# Recognition of a PadR-like regulator by a helical minibinder

A tryptophan, with its broad indole ring, was the most distinctive residue of this site on the target, a PadR-like family transcriptional regulator from Cytophagales. Nearby lay a patch of helical leucines, bordered by polar side chains and loops. The binder was a 67-residue minibinder with two helices joined by a loop.

Target sequence: MRSEMIETLRPDGKKGVAMTEAHYKMLSTYVLSALDTEEPFTLNRLLEKVLEDFTDSIDSDLSWYVLQVKLDLEARGYIRTITPAYKKRLFLLKLTRQGQKQLQQQKLLADWSSE

Starting binder sequence: MSEEEIKEAARRLIEKLEEAEESFIDALLRAEPGESPGVEAAKRLLNARMRAMFARKRAIKRRYLGQ

The predicted pose of the binder on its target:
């Protein structure tokens, strides 16, 4: 069996969503890679980048699954959300040190099994 | 209205659109999956809503800000 299911985590401890392990690895690597930058991303910018990079995707739920993976990575301590005190309507995303290490591990595993 | 006043109004409009986008996404993230039929409908429409909002922002930038 090649399609194992996982359930995503949420920072608030509520139930996440199910997706295949392959789908999760693809999306988690994508999100971690997108945030591997000197400047923090807004949540808005992350979704814009997703839609630009996957313009031809037939998956109408893509943005929603990306948001679920963002919550999962945050719950695992790989990303953090910064909300400026005087601009509470902005959500800045940044990799933690743990997130940088996780990204490197996932890149290595992807290269090993890229075929 | 001067060209600079028009550009400034366009920047404020983009800012308001971005605020609305962030508020909508935040509300959706706060909702538990399967919480209500309204939440389920919103998540299915999220992709289309975001594409429409980004297209609106691009059009404003192109039309009024030379981008």
């Amino acid at each position: 069996m090649r399609s194992e299911m996982i359930e995503t985590l949420r920072p608030d401890g509520k139930k996440g969503v199910a997706m295949t392990e392959a789908h999760y690895k693809m999306l988690s690597t994508y999100v971690l890679s997108a945030l591997d930058t000197e400047e923090p991303f807004t949540l808005n910018r992350l979704l814009e980048k997703v839609l630009e990079d996957f313009t031809d995707s037939i998956d109408s739920d893509l943005s929603w699954y990306v948001l679920q993976v963002k919550l999962d990575l945050e719950a695992r301590g790989y990303i953090r959300t910064i909300t400026p005190a005087y601009k509470k309507r902005l959500f800045l995303l940044k990799l933690t040190r743990q997130g940088q290490k996780q990204l490197q591990q996932q890149k290595l595993l992807a290269d090993w099994s890229s075929e | 209205m001067s060209e600079e006043e028009i550009k400034e109004a366009a920047r404020r409009l983009i800012e308001k659109l971005e605020e609305a986008e962030e508020s909508f996404i935040d509300a959706l993230l706060r909702a538990e999956p399967g919480e209500s039929p309204g939440v389920e409908a919103a998540k299915r429409l999220l992709n289309a809503r975001m594409r429409a909002m980004f297209a609106r922002k691009r059009a404003i930038k192109r039309r009024y800000l030379g981008q």

All structures and outcomes here came from computed predictions, and no affinity was measured. Each candidate was made from, and compared with, the best design up to that point, called the working design.

## The leucine patch and the connecting loop

The binder was first modified by changing Leu29 to Arg, and its predicted affinity fell. Leu29, on the first helix, had rested against target Leu67 and Leu71 while its backbone hydrogen-bonded to target Arg10. The arginine variant could not be placed reliably, but a charge would plausibly be unwelcome between those leucines. Leu29 stayed.

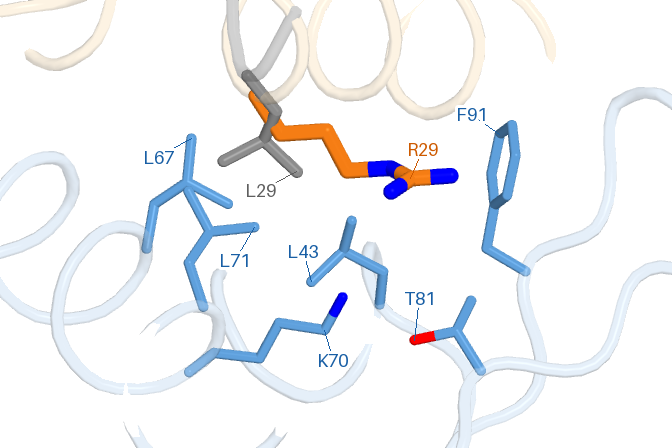
Leu29 to Arg near target Leu67, Lys70 and Leu71, with the old side chain in gray, the new one in orange and target residues in blue. These views use one predicted model apiece and draw its polar contacts as dashes; a bond that most other predictions lack is treated as absent in the text.

For the Glu35 to Asp candidate, the computed affinity improved. Glu35, in the loop, had made no lasting contact, whereas the shorter aspartate lay against target Lys15, and binder Gly34 gained a backbone-to-backbone hydrogen bond with that lysine. Binder Leu29 also reached the tryptophan, target Trp64. A better-seated loop may have outweighed the loss of hydrogen bonds from binder Asn47 to target Ser63. Asp35 was carried forward.

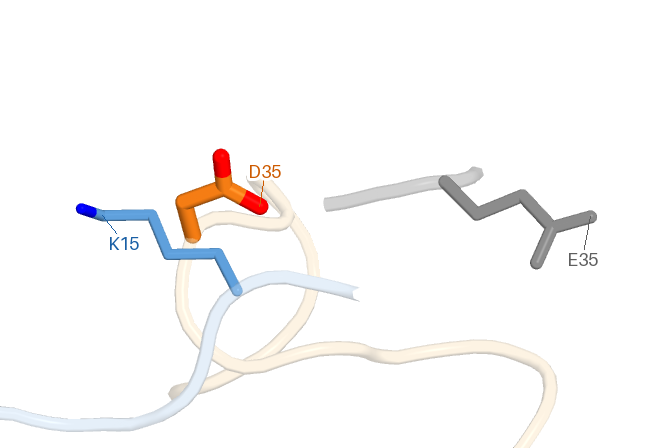
Glu35 to Asp beside target Lys15, with the old binder laid onto the new pose.

Summed up in a word, the prediction for Gly34 to Tyr with Phe54 to Arg was worse. Tyr34 lost the backbone bond to target Lys15, and Arg54, on the second helix, kept contact with target Leu51 but left Glu48. A new salt bridge from binder Glu32 to target Lys14 apparently did not compensate. Either mutation could have been responsible, and neither was kept.

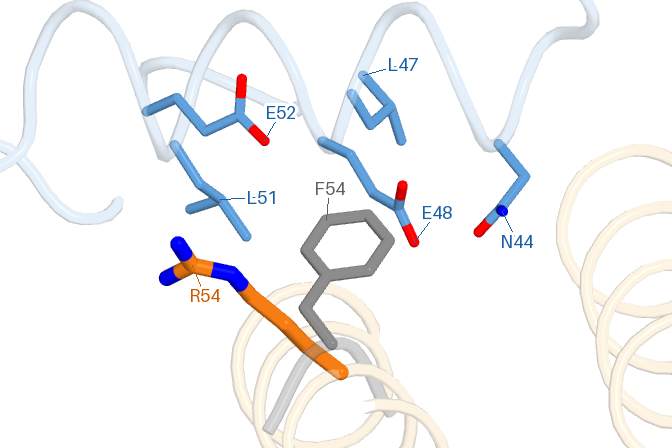
Phe54 to Arg among target Leu47, Glu48 and Leu51.

The affinity of the Glu21 to Phe candidate was expected to rise far above that of the working design. Glu21, on the first helix, had only grazed target Asn44, while the phenyl ring settled against both Asn44 and Leu47. Covering a leucine with a nonpolar ring probably explained much of the gain, though other contacts also rearranged. Phe21 joined the working design.

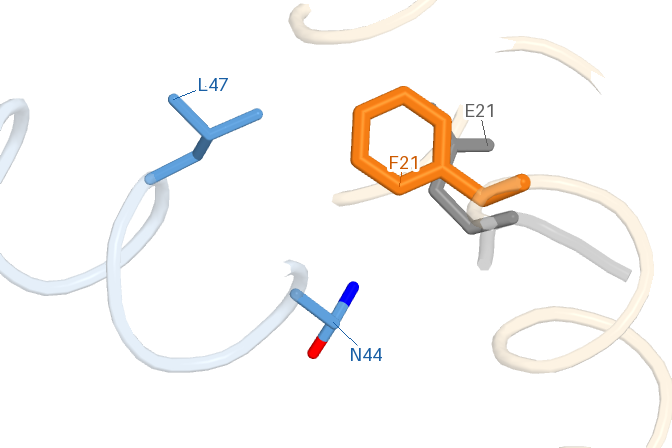
Glu21 to Phe beside target Asn44 and Leu47.

## The polar rim

Changing Arg51 to Trp on the second helix left the predicted affinity about steady. Both side chains touched target Ile58, but only arginine formed a salt bridge with target Asp59. That ion pair seemed dispensable, as exposed ones often are. The mutation was not adopted.

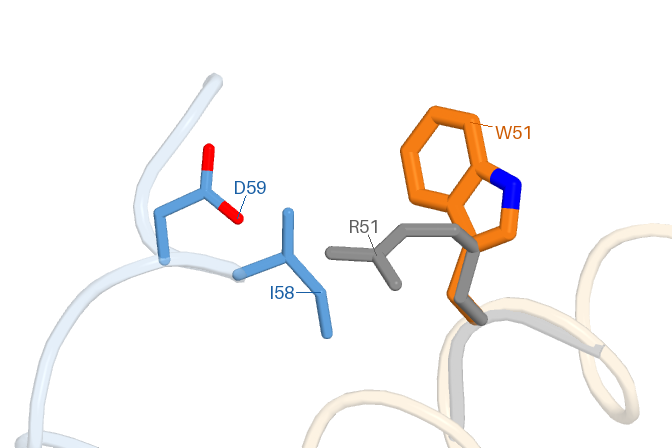
Arg51 to Trp beside target Ile58 and Asp59.

For the loop candidate combining Glu32 to Val with Pro33 to Gln, the modelled affinity hardly moved. Val32 leaned on target Trp64, which the glutamate had only brushed, and its backbone bonded to target Arg10. Gln33 kept the proline's contact with target Lys14 and added a hydrogen bond to the backbone of Lys15. The extra contacts brought no evident benefit, and the pair was set aside.

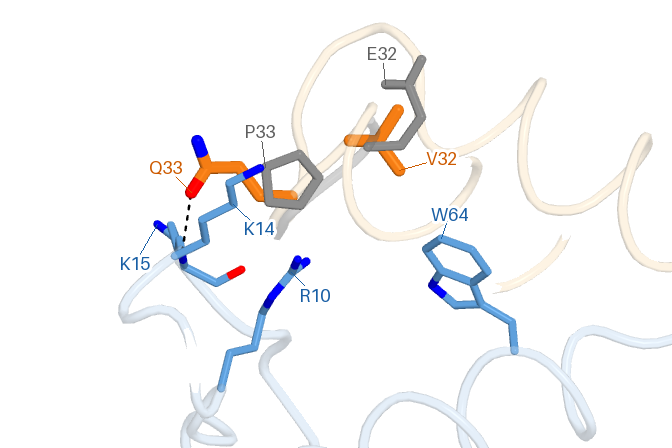
Glu32 to Val and Pro33 to Gln with target Arg10, Lys14, Lys15 and Trp64.

The computed verdict on Lys57 to Tyr was, in a word, worse. Both residues hydrogen-bonded from the second helix to target Asn44, but tyrosine gave up the salt bridge to target Glu48. Removing a positive charge near that acid was a plausible cause, and Lys57 remained.

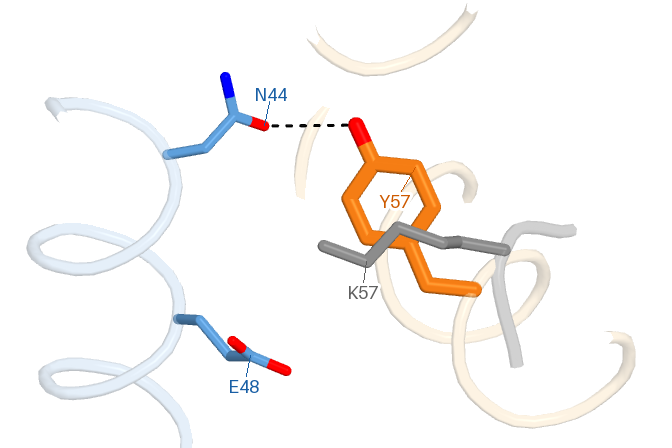
Lys57 to Tyr beside target Asn44 and Glu48.

The affinity of the Met53 to Ser candidate was expected to stay level with that of the working design. Met53, also on the second helix, had scarcely reached target Asn44, and serine made no stable contact, so there was presumably little to lose. The working design was unchanged.

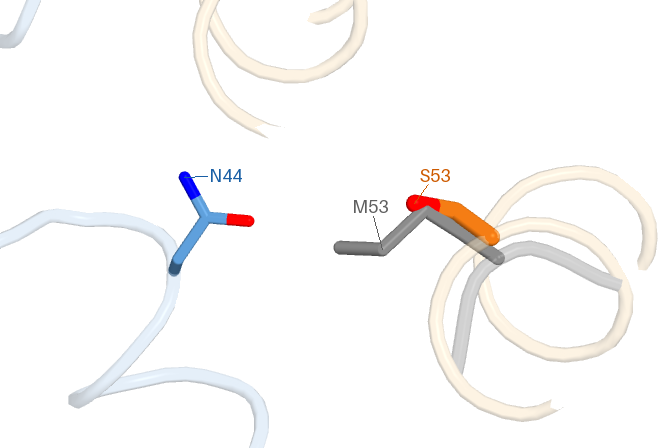
Met53 to Ser near target Asn44.

## The hydrophobic centre and its flanks

When the binder was modified by changing Leu46 to Glu, its predicted affinity fell sharply. Leu46 had extended from the second helix to target Ser63, Trp64 and Leu67. No dependable pose emerged for the variant, which was dropped. The likely obstacle was the cost of stripping water from a carboxylate in such nonpolar surroundings.

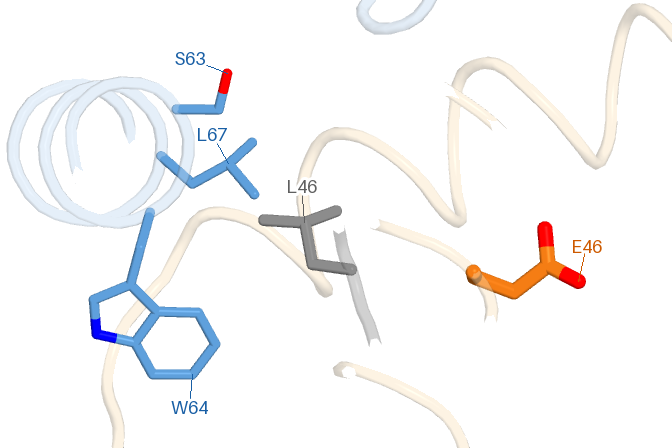
Leu46 to Glu, laid onto the earlier design's pose, with target Ser63, Trp64 and Leu67.

For the Ile25 to Lys candidate, the computed affinity declined steeply. From the first helix, lysine touched the same target residues as isoleucine, Leu43, Leu47 and Leu67, and even added a hydrogen bond to target Asn44. That bond probably could not repay the cost of bringing a charge among leucines. Ile25 was retained.

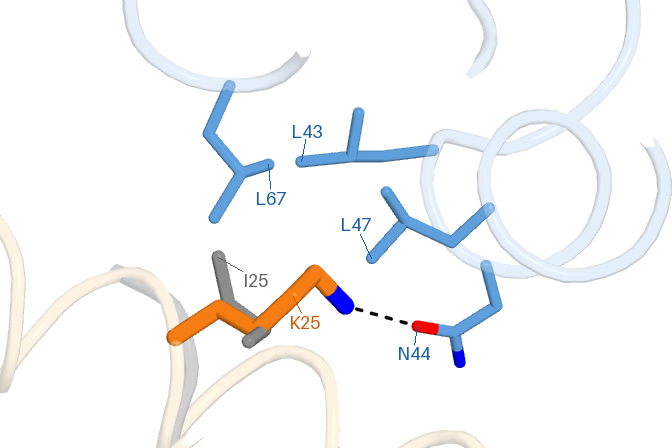
Ile25 to Lys among target Leu43, Asn44, Leu47 and Leu67.

In brief, the prediction for Glu22 to Phe with Phe54 to Arg was far worse. Glu22, on the first helix, had hydrogen-bonded to the backbone of target Leu43 and Asn44, which a phenyl ring cannot do. Arg54 exchanged packing against target Asn44, Leu47, Glu48 and Leu51 for a bond to the backbone of Thr55. The whole binder shifted, and its Phe21 lost target Leu47. The two effects could not be separated, and both mutations were discarded.

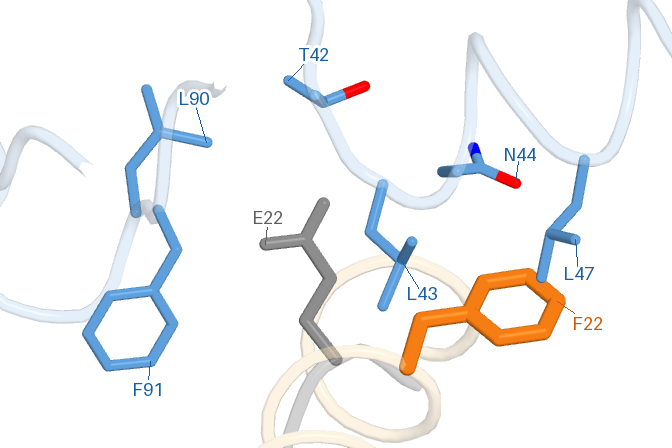
Glu22 to Phe with target Leu43, Asn44, Leu47 and Phe91.

The Phe54 to Leu candidate was expected to bind about as well as the working design. Leucine touched only target Glu48, giving up Asn44, Leu47 and Leu51, which suggested that the ring's wider reach was not essential. Phe54 stayed in place.

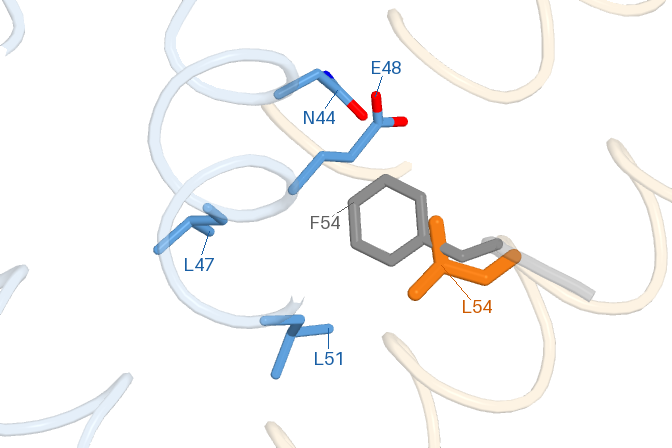
Phe54 to Leu with target Asn44, Leu47, Glu48 and Leu51.

With Glu22 changed to Phe and Leu29 to Ile, the binder's predicted affinity dropped a long way. Phe22 lost the glutamate's backbone bonds and lay instead against target Arg89, Leu90 and Phe91. Ile29 missed target Trp64, and binder Ile25 parted from target Leu43 and Leu67. Phe22 had now appeared in two poor candidates, although never alone. Neither mutation was kept.

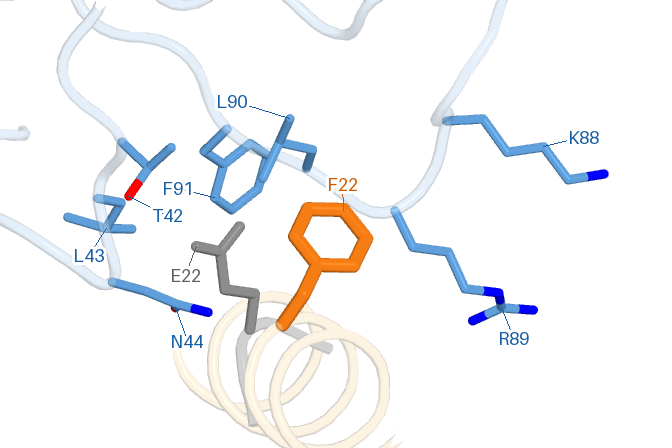
Glu22 to Phe with target Leu43, Asn44, Arg89, Leu90 and Phe91.

## Around target Asp61 and Asn44

For the Lys43 to Arg candidate, the modelled affinity declined. At this second-helix position, both side chains lay against target Trp64 and formed a salt bridge with target Asp61. The contacts did not explain the difference, and the binder kept Lys43.

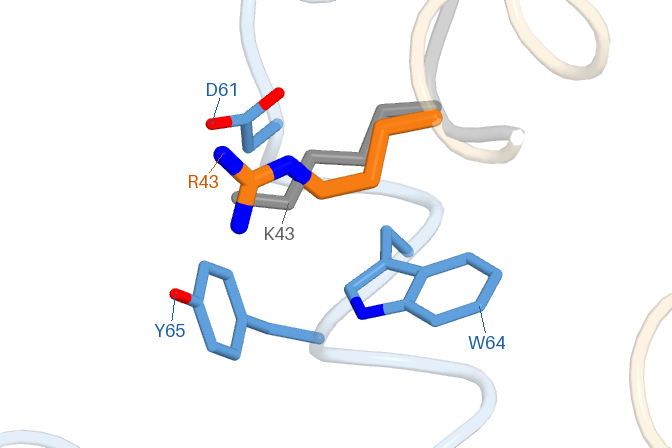
Lys43 to Arg beside target Asp61, Trp64 and Tyr65.

In a word, the prediction for Arg51 to Lys with Met53 to His was better. Lys51 stayed against target Ile58 without the salt bridge to Asp59. His53 hydrogen-bonded to target Asn44, which methionine had hardly reached, and binder Glu22 and the backbone of Glu18 gained bonds to the same asparagine. This network may have helped, since an amide both donates and accepts hydrogen bonds, but neither mutation was tested alone. Both entered the working design.

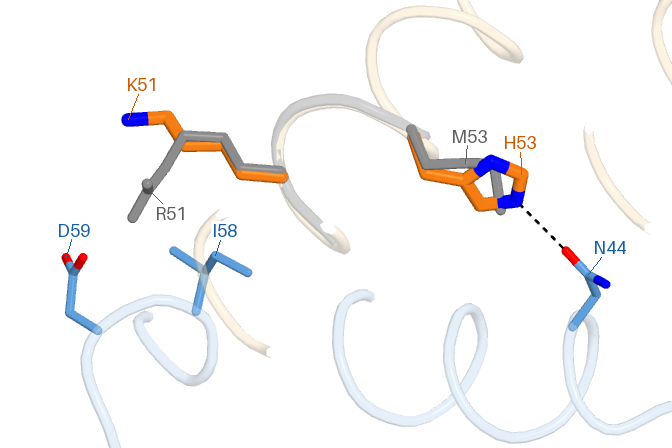
Arg51 to Lys and Met53 to His with target Asn44, Ile58 and Asp59.

The affinity of the candidate pairing Glu18 to Asn with Lys57 to Val was expected to sink below that of the working design. Asn18, on the first helix, still touched target Asn44 but lost the backbone bond to it. Val57 lacked even the lysine's faint contacts with target Asn44 and Glu48. Binder Glu22 also lost bonds to target Asn44 and Phe91, suggesting that the pair loosened the polar network. Both were left out.

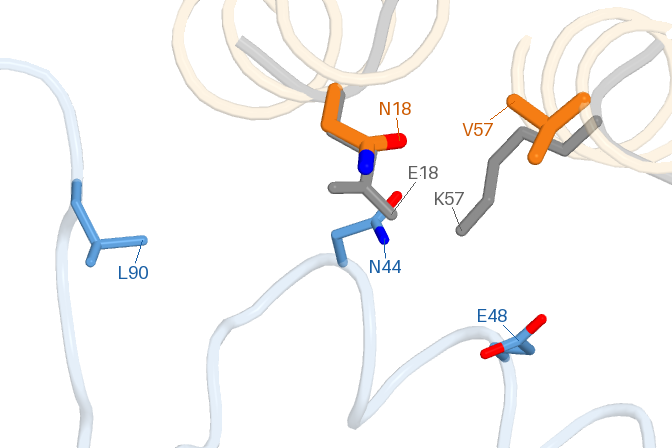
Glu18 to Asn and Lys57 to Val with target Asn44, Glu48 and Leu90.

Changing Glu22 to Val left the binder's predicted affinity about where it was. Valine made none of the glutamate's hydrogen bonds, yet still nestled against target Leu43 and Phe91. Those bonds therefore seemed replaceable, and any harm from phenylalanine here more likely came from its bulk. Glu22 was retained.

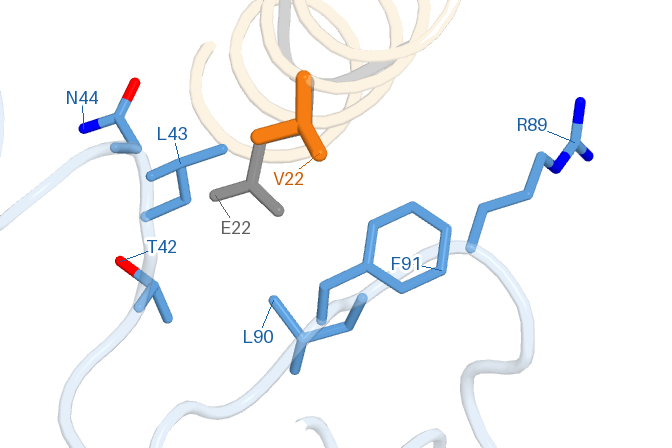
Glu22 to Val among target Leu43, Asn44, Leu90 and Phe91.

## The whole interface

The best design overall carried Glu21 to Phe, Glu35 to Asp, Arg51 to Lys and Met53 to His. Its interface was modelled with confidence, and it was predicted to bind far better than the starting design.

Final binder sequence: MSEEEIKEAARRLIEKLEEAFESFIDALLRAEPGDSPGVEAAKRLLNARMKAHFARKRAIKRRYLGQ

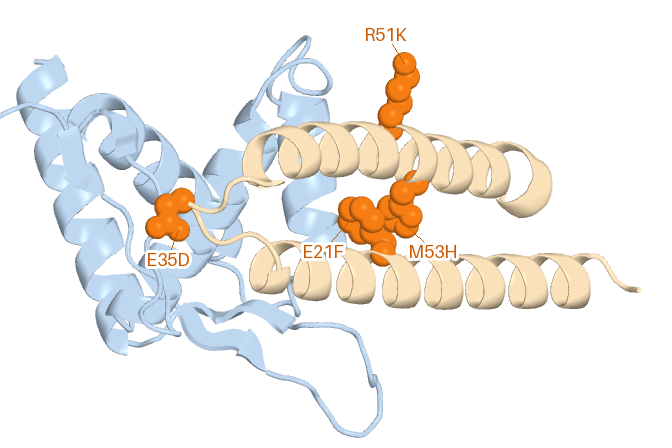
The final complex, with the target in pale blue, the binder in pale orange and the side chains that differ from the start as orange spheres.

The predictions favored a nonpolar centre, with binder Phe21, Ile25, Leu29 and Leu46 covering target Leu43, Leu47, Trp64 and Leu67. Around it they favored a short acidic side chain at binder position 35, with Gly34 bonded to the backbone of target Lys15, and lysines at binder positions 43 and 57, near target Asp61 and Glu48. They also preferred binder Lys51 and His53 as a pair, with hydrogen bonds gathered around target Asn44.

The binder tolerated valine at 22 and leucine at 54, while Phe22, Tyr34 and Arg54 were suspect only from double mutations. Above all, the predictions favored keeping charge out of binder positions 21, 25, 29 and 46, where this target was best met by hydrophobic side chains.